# Nanobody mutations against Drosophila janus-B

The target is sex-regulated protein janus-B from Drosophila melanogaster.

Target sequence: MKMFKSLRLLPHIVSPFQKCYSTDLISLVGVPRVKITKGQNRYLLVNIHTHGFTKYGRVIVRGADVDNHLAVFDSILEELEPEGICAKILGGGRILNEAENKKIKIYGTSRTFGGADHTRTRNILQAWTTYKDFKITVKQ

Starting nanobody, numbered sequentially along the chain: QLQLVESGGGLVQAGGSLRLSCTASGSIYIMGWFRQGPGKEREFVAYIRWSSGSTYYADSVKGRFTISRDNAKNTLYLQMNSLKSEDTAVYYCAAVSSPYSDSDVWGKGTRVTVSS

Predicted starting complex, target first:
Amino acid sequence: MKMFKSLRLLPHIVSPFQKCYSTDLISLVGVPRVKITKGQNRYLLVNIHTHGFTKYGRVIVRGADVDNHLAVFDSILEELEPEGICAKILGGGRILNEAENKKIKIYGTSRTFGGADHTRTRNILQAWTTYKDFKITVKQ
Amino acid sequence: QLQLVESGGGLVQAGGSLRLSCTASGSIYIMGWFRQGPGKEREFVAYIRWSSGSTYYADSVKGRFTISRDNAKNTLYLQMNSLKSEDTAVYYCAAVSSPYSDSDVWGKGTRVTVSS
Repeated sequence: MKMFKSLRLLPHIVSPFQKCYSTDLISLVGVPRVKITKGQNRYLLVNIHTHGFTKYGRVIVRGADVDNHLAVFDSILEELEPEGICAKILGGGRILNEAENKKIKIYGTSRTFGGADHTRTRNILQAWTTYKDFKITVKQ
Repeated sequence: QLQLVESGGGLVQAGGSLRLSCTASGSIYIMGWFRQGPGKEREFVAYIRWSSGSTYYADSVKGRFTISRDNAKNTLYLQMNSLKSEDTAVYYCAAVSSPYSDSDVWGKGTRVTVSS
């Protein structure tokens, strides 16, 4: 007997939770935890999750060389909507990425989204392969 | 300078509907709705990229709220259906005219109260 065919003949076994869980894990794993640019960034700290399942979220850092946080948010949506991923903004600020000196400074706030927990942002950046050897400082 | 004026708030019963409007007095790059409930932090609700018409919704309102625009009137709309008590908040629209605008612009807000 083929187990997969038996399970397919029982529609109540194929639940929205099972489909959503499988798809959501693959989608979230493929989202890079850090995307920032060299130099000055406006950044957002973002909880990403699959629609309706906020308990299985990840926290990511997204920065861009723009002059307002709505533009950073727009770039995040452009990245995530095709993947079916929802975002909740946890706050924002600024990142100065002096990549040539292996230094990062995290500071400021977002007028649009409020202040982010910069210590959490630092820990995420410090764990990212590109920045693991950087000196990363926080100024509130 | 870009200015935003919201309207359409009011008192509504749970399960009911309201439509909010926000009229802009200038060029828009992106525009969206935010809300702040009693004793809560401001949160994102829905957003539109003005050029493409692409939309995005917070998970808590997806399927119940619809954002739309009228380019000719420079106006953003939020159709709110199946309202719940947790939707009670002051609703704000916010916009910027370019990725390089020094700051986003906010309306004064319109109050939505969803009763029992």

All structures and binding effects described here are predicted by computation, and none has been measured.

## Tyr56Arg

Binder Tyr56, at the end of CDR2, rests against Leu77 and Glu81 on a target helix. With arginine in its place, the mutant underperforms badly in silico, and the starting design remains the current lead.

No reliable binding pose emerges. Although arginine could in principle pair with Glu81, this site probably depends on the broad packing surface of the ring.

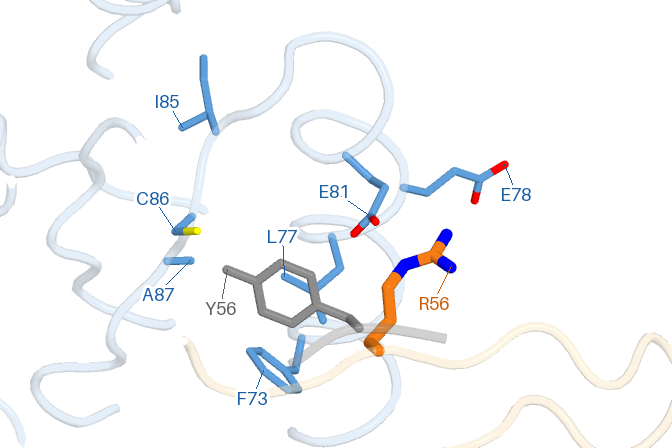
Tyr56Arg near target Leu77, Glu78 and Glu81, with the old side chain gray, the new one orange and target residues blue. Here and below, any dashes link polar atoms that lie close in one sampled model; a bond that most other predictions lack is treated as absent in the text.

## Ser101Glu

In CDR3, binder Ser101 hydrogen-bonds through its backbone to target Asn68. The predicted effect of glutamate here is negative, so serine stays.

The backbone bond survives, but binder Tyr100 loses contact with target Asp67, and binder Asp59 loses its bond to the backbone of target Gly52. An added negative charge may sit poorly near the target loop carrying Asp65 and Asp67.

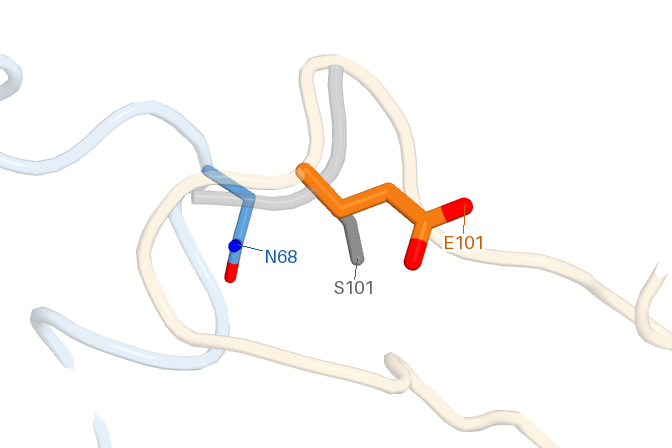
Ser101Glu beside target Asn68.

## Tyr100Lys

Binder Tyr100 lies against Val66 and Asp67 in that acidic target loop. The lysine mutant comes out slightly behind in the prediction and is set aside.

Lysine forms a salt bridge with target Asp65 and a hydrogen bond to its backbone, but gives up the ring's packing. The new charge pair apparently does not quite repay that loss.

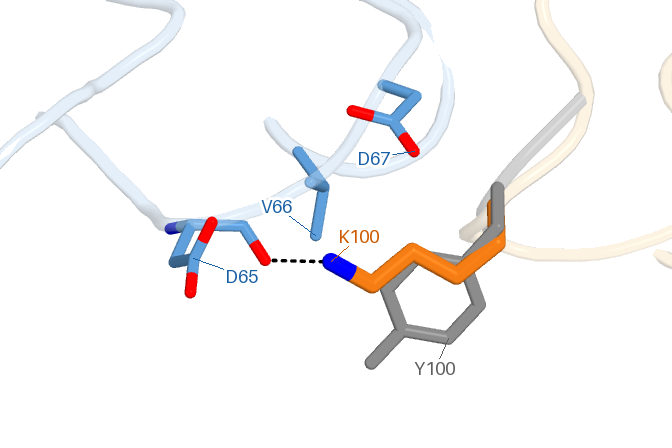
Tyr100Lys with target Asp65, Val66 and Asp67.

## Tyr100Arg and Asp104Pro

This mutant replaces the same tyrosine with arginine and puts proline in place of binder Asp104, which hydrogen-bonds to target Thr112. It is predicted to bind more tightly and becomes the current lead.

Arg100 forms salt bridges with target Asp65 and Asp67 and bonds to the Asp65 backbone, while Pro104 settles against target Leu70. Arginine complements the acidic loop, and proline offers a nonpolar surface and may stiffen CDR3. This mutant alone cannot divide the credit.

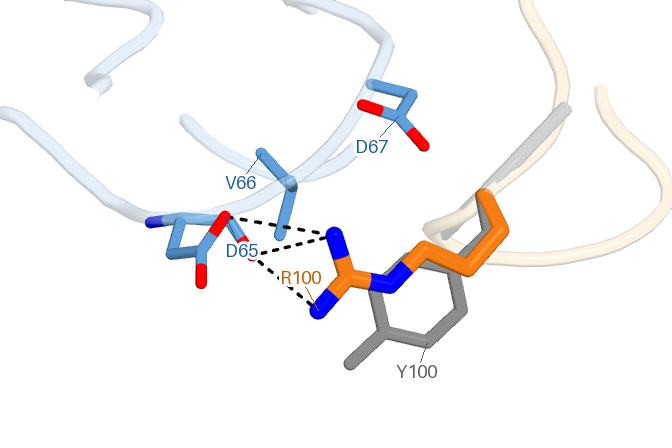
Tyr100Arg beside target Asp65, Val66 and Asp67.

## Ser103Asp

Binder Ser103 only grazes target Asp67 and Arg111. The aspartate mutant outperforms the current lead in silico and replaces it.

Asp103 lies against target Arg111 and forms a salt bridge with it, and binder Arg100 gains packing against target Asp65. The likely benefit is that a nearly idle position now supplies a complementary charge.

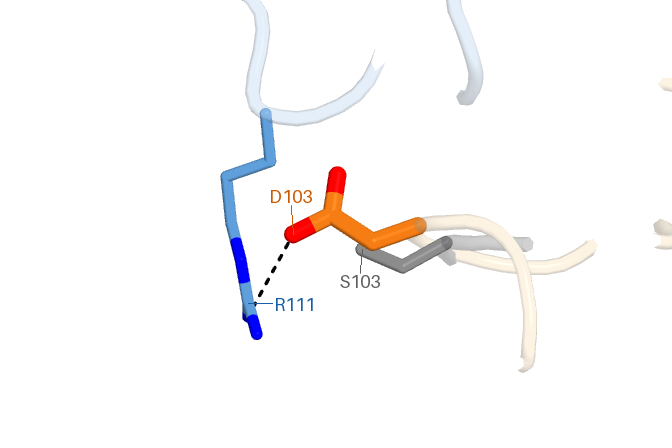
Ser103Asp next to target Arg111.

## Val96Phe and Pro99Ser

Binder Val96 contacts target Asn68 and Leu70, while the backbone of binder Pro99 hydrogen-bonds to target Asn68 and to the Asp67 backbone. Changing them to phenylalanine and serine is computed to be strongly unfavorable, and neither mutation is kept.

The mutant cannot be placed on the target with confidence. Phenylalanine may crowd a space suited to valine, or serine may loosen a turn that proline holds in shape. Either or both could be responsible.

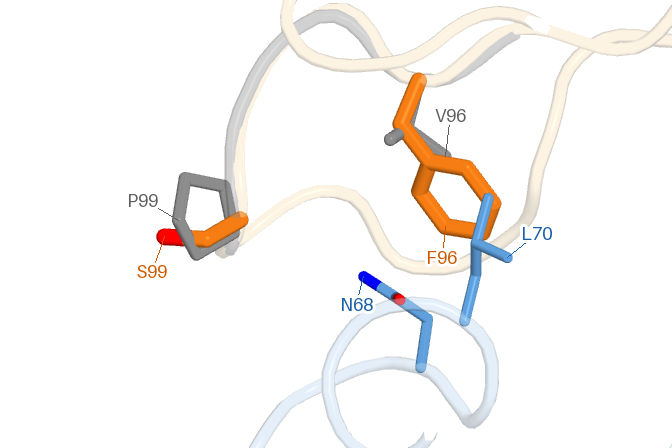
Val96Phe and Pro99Ser near target Asn68 and Leu70, with the old binder laid onto the new pose.

## Tyr29Phe

Binder Tyr29, in CDR1, makes only glancing contact with target Ala71 and Asp74. Removing its hydroxyl leaves predicted binding about the same, and the current lead keeps tyrosine.

Phe29 rests on target Ala71, while some contacts elsewhere drop away, including that of binder Tyr47 with target Phe73. The hydroxyl seems to contribute little.

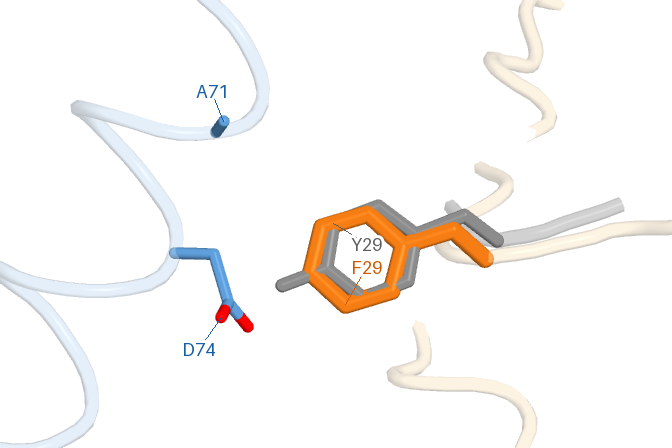
Tyr29Phe with target Ala71 and Asp74.

## Ser98Gly

Binder Ser98 uses its backbone to hydrogen-bond to target Asn68. The glycine mutant comes out level in the prediction and is not carried forward.

Glycine makes the same bond, which probably explains why the side chain is dispensable. Other shifts may cancel: binder Ile30 and Phe34 lose contact with target Leu70, while binder Asp103 gains contacts with target Asn68 and His69.

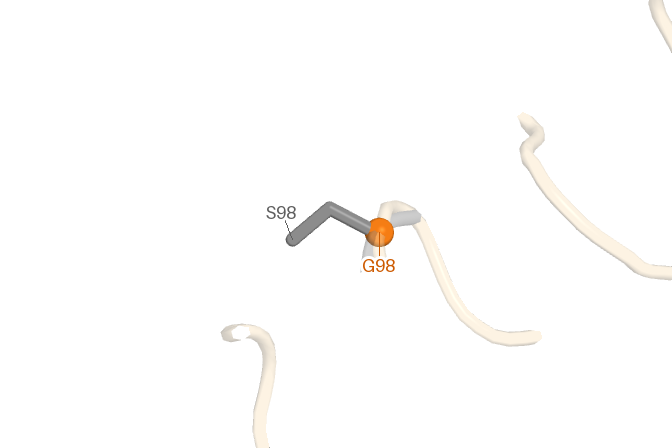
Ser98Gly, with no target residue close enough to be drawn.

## Ser52Asp

Binder Ser52 sits in CDR2 and has no lasting contact with the target. The predicted effect of aspartate is positive, making this mutant the current lead.

Asp52 has no steady partner either. Elsewhere, binder Lys62 gains a salt bridge with target Glu81, and binder Asp59 loses a hydrogen bond to target His49. These indirect changes do not clearly explain the gain.

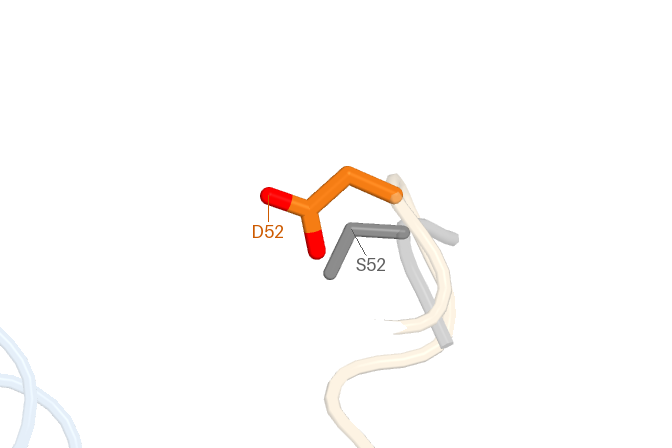
Ser52Asp, with no target residue within drawing range.

## Arg100Thr

Binder Arg100 pairs with target Asp65 and Asp67, and also lies against Asp65 and bonds to its backbone. With threonine there, the nanobody is predicted to bind more weakly, so arginine is retained.

Thr100 only brushes target Asp67 and Asn68, and the bridge from binder Lys62 to target Glu81 disappears. Threonine is probably too short to engage the loop well.

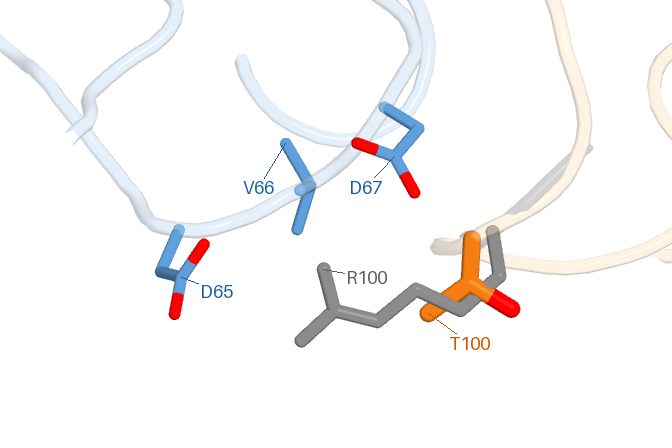
Arg100Thr beside target Asp65, Val66 and Asp67.

## Arg100Tyr

Here the original tyrosine replaces binder Arg100, the partner of target Asp65 and Asp67. Computed binding is essentially unchanged, and the current lead stands.

Tyr100 gives up the salt bridges but leans on target Val66. Aromatic packing and arginine's charge pairing appear to be comparable ways of holding this loop, so a positive charge seems optional.

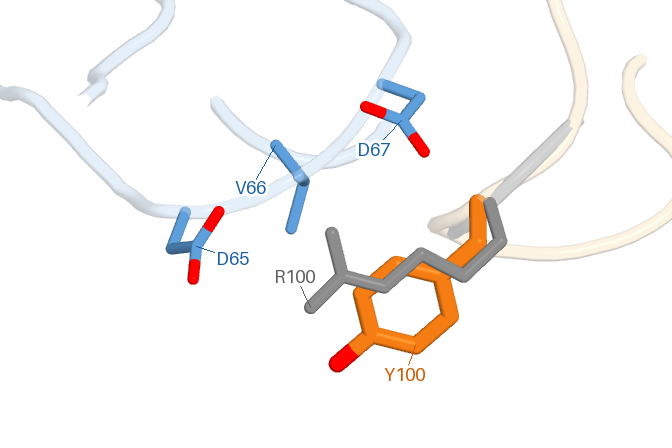
Arg100Tyr with target Asp65, Val66 and Asp67.

## Tyr29Asp and Pro104Gly

In the current lead, binder Tyr29 rests on target Ala71, and binder Pro104 on target Leu70 and Thr112. The mutant with aspartate and glycine at these positions comes out far behind in the prediction and is dropped.

Asp29 finds no steady contact, Gly104 scarcely reaches target Leu70, and binder Ile30 also loses that leucine. Lost nonpolar packing, a floppier CDR3 and a new charge near target Asp74 could all contribute, and the two mutations cannot be judged separately.

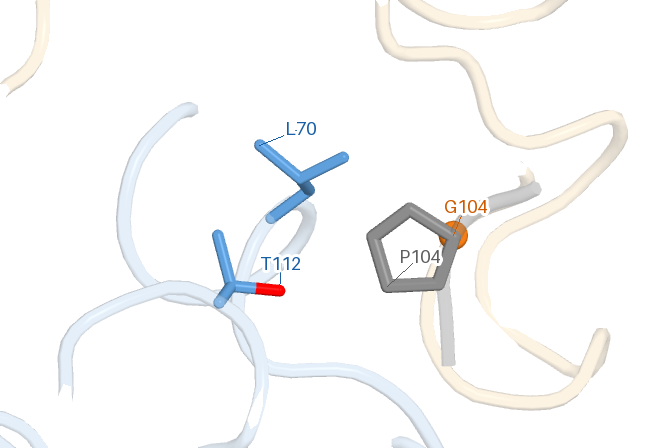
Pro104Gly near target Leu70 and Thr112.

## Ser98Gly and Arg100Ser

Glycine replaces binder Ser98, whose backbone bonds to target Asn68, and serine replaces binder Arg100, which bridges to target Asp65 and Asp67. The pair is computed to be unfavorable and is not adopted.

Gly98 keeps the backbone bond, but Ser100 merely skims target Asp67 and Asn68. Since Ser98Gly alone is neutral in an earlier lead, the shortened side chain at position 100 is the likelier cause, as with threonine.

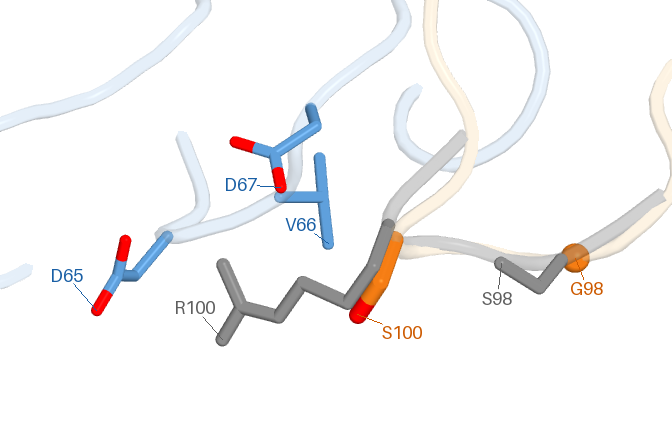
Ser98Gly and Arg100Ser with target Asp65, Val66 and Asp67.

## Pro104Asp

Binder Pro104, which contacts target Leu70 and Thr112, reverts to the starting aspartate. This mutant underperforms in silico, so proline stays.

Asp104 still touches Leu70 and hydrogen-bonds to Thr112, though binder Lys62 loses its bridge to target Glu81. Proline's advantage may lie in its rigidity, or in sparing the leucine a charged neighbor. Given the tie between arginine and tyrosine at position 100, Asp104Pro probably accounts for the gain of the earlier double mutant.

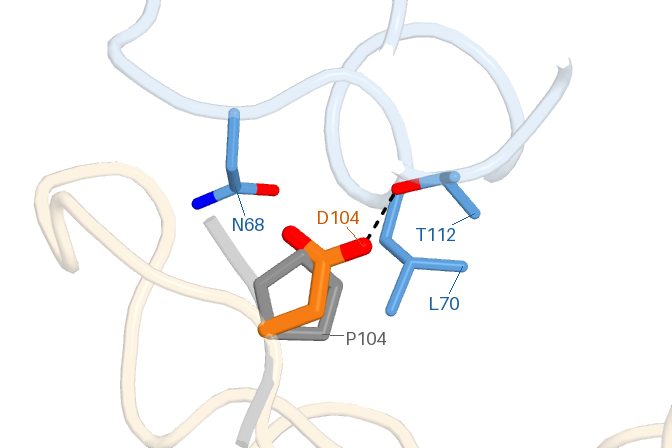
Pro104Asp among target Asn68, Leu70 and Thr112.

## Arg100Tyr and Asp103Ser

Two binder residues return to their starting identities: Arg100, paired with target Asp65 and Asp67, and Asp103, paired with target Arg111. The mutant is predicted to bind more weakly, and the current lead is kept.

Tyr100 lies against target Val66 and Asp67, while Ser103 hardly reaches target Arg111. Because Arg100Tyr alone is neutral, the loss points to the missing Asp103 salt bridge, in agreement with the Ser103Asp result.

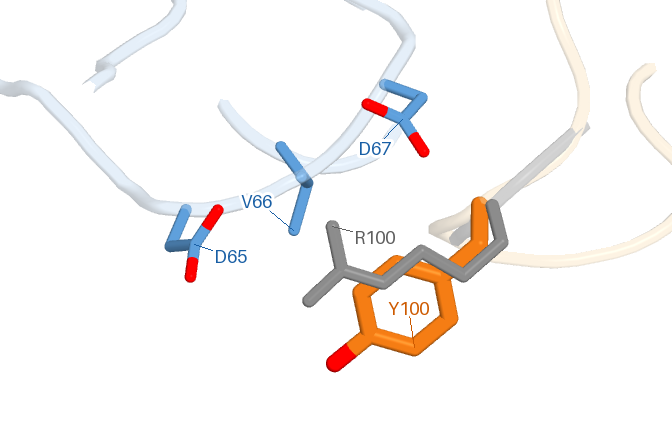
Arg100Tyr in the double mutant, near target Asp65, Val66 and Asp67.

## The final design

The best design carries Ser52Asp, Tyr100Arg, Ser103Asp and Asp104Pro. It comes out far ahead of the starting nanobody in the prediction, with a confidently modelled interface.

Final sequence: QLQLVESGGGLVQAGGSLRLSCTASGSIYIMGWFRQGPGKEREFVAYIRWSDGSTYYADSVKGRFTISRDNAKNTLYLQMNSLKSEDTAVYYCAAVSSPRSDDPVWGKGTRVTVSS

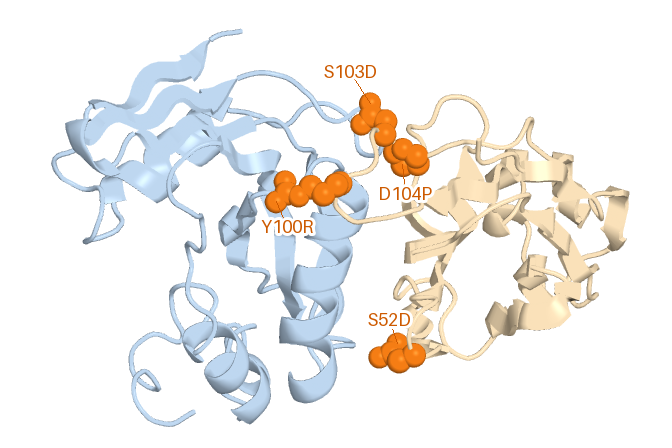
The final complex, with the target pale blue, the binder pale orange and the side chains that differ from the start as orange spheres.

## What janus-B wants from a binder

The predictions favor a binder that covers the target's helical Leu70, Phe73 and Leu77 with nonpolar and aromatic side chains, here Ile30, Phe34, Phe44, Tyr47, Tyr56 and Val96. Binder Tyr47 and Arg49 add polar contacts to target Asp74, and binder Phe34 and Trp106 cover target Thr112. Of these, only Tyr56 is tested alone, so the case for the others rests mainly on the modelled structure.

In CDR3, the predictions favor aspartate at 103 to meet target Arg111, and proline at 104 against target Leu70 and Thr112. Position 100 does best with a large side chain bearing a flat group, arginine or tyrosine, with lysine slightly behind tyrosine. Binder positions 98, 99 and 101 hold target Asn68 through their backbones, so loop shape probably matters there. In CDR2, aspartate at 52 is favored without a clear structural reason.

The predictions argue against arginine at binder position 56, glutamate at 101, short side chains at 100 and aspartate at 104. They also weigh heavily against Val96Phe with Pro99Ser and Tyr29Asp with Pro104Gly, each judged only as a pair.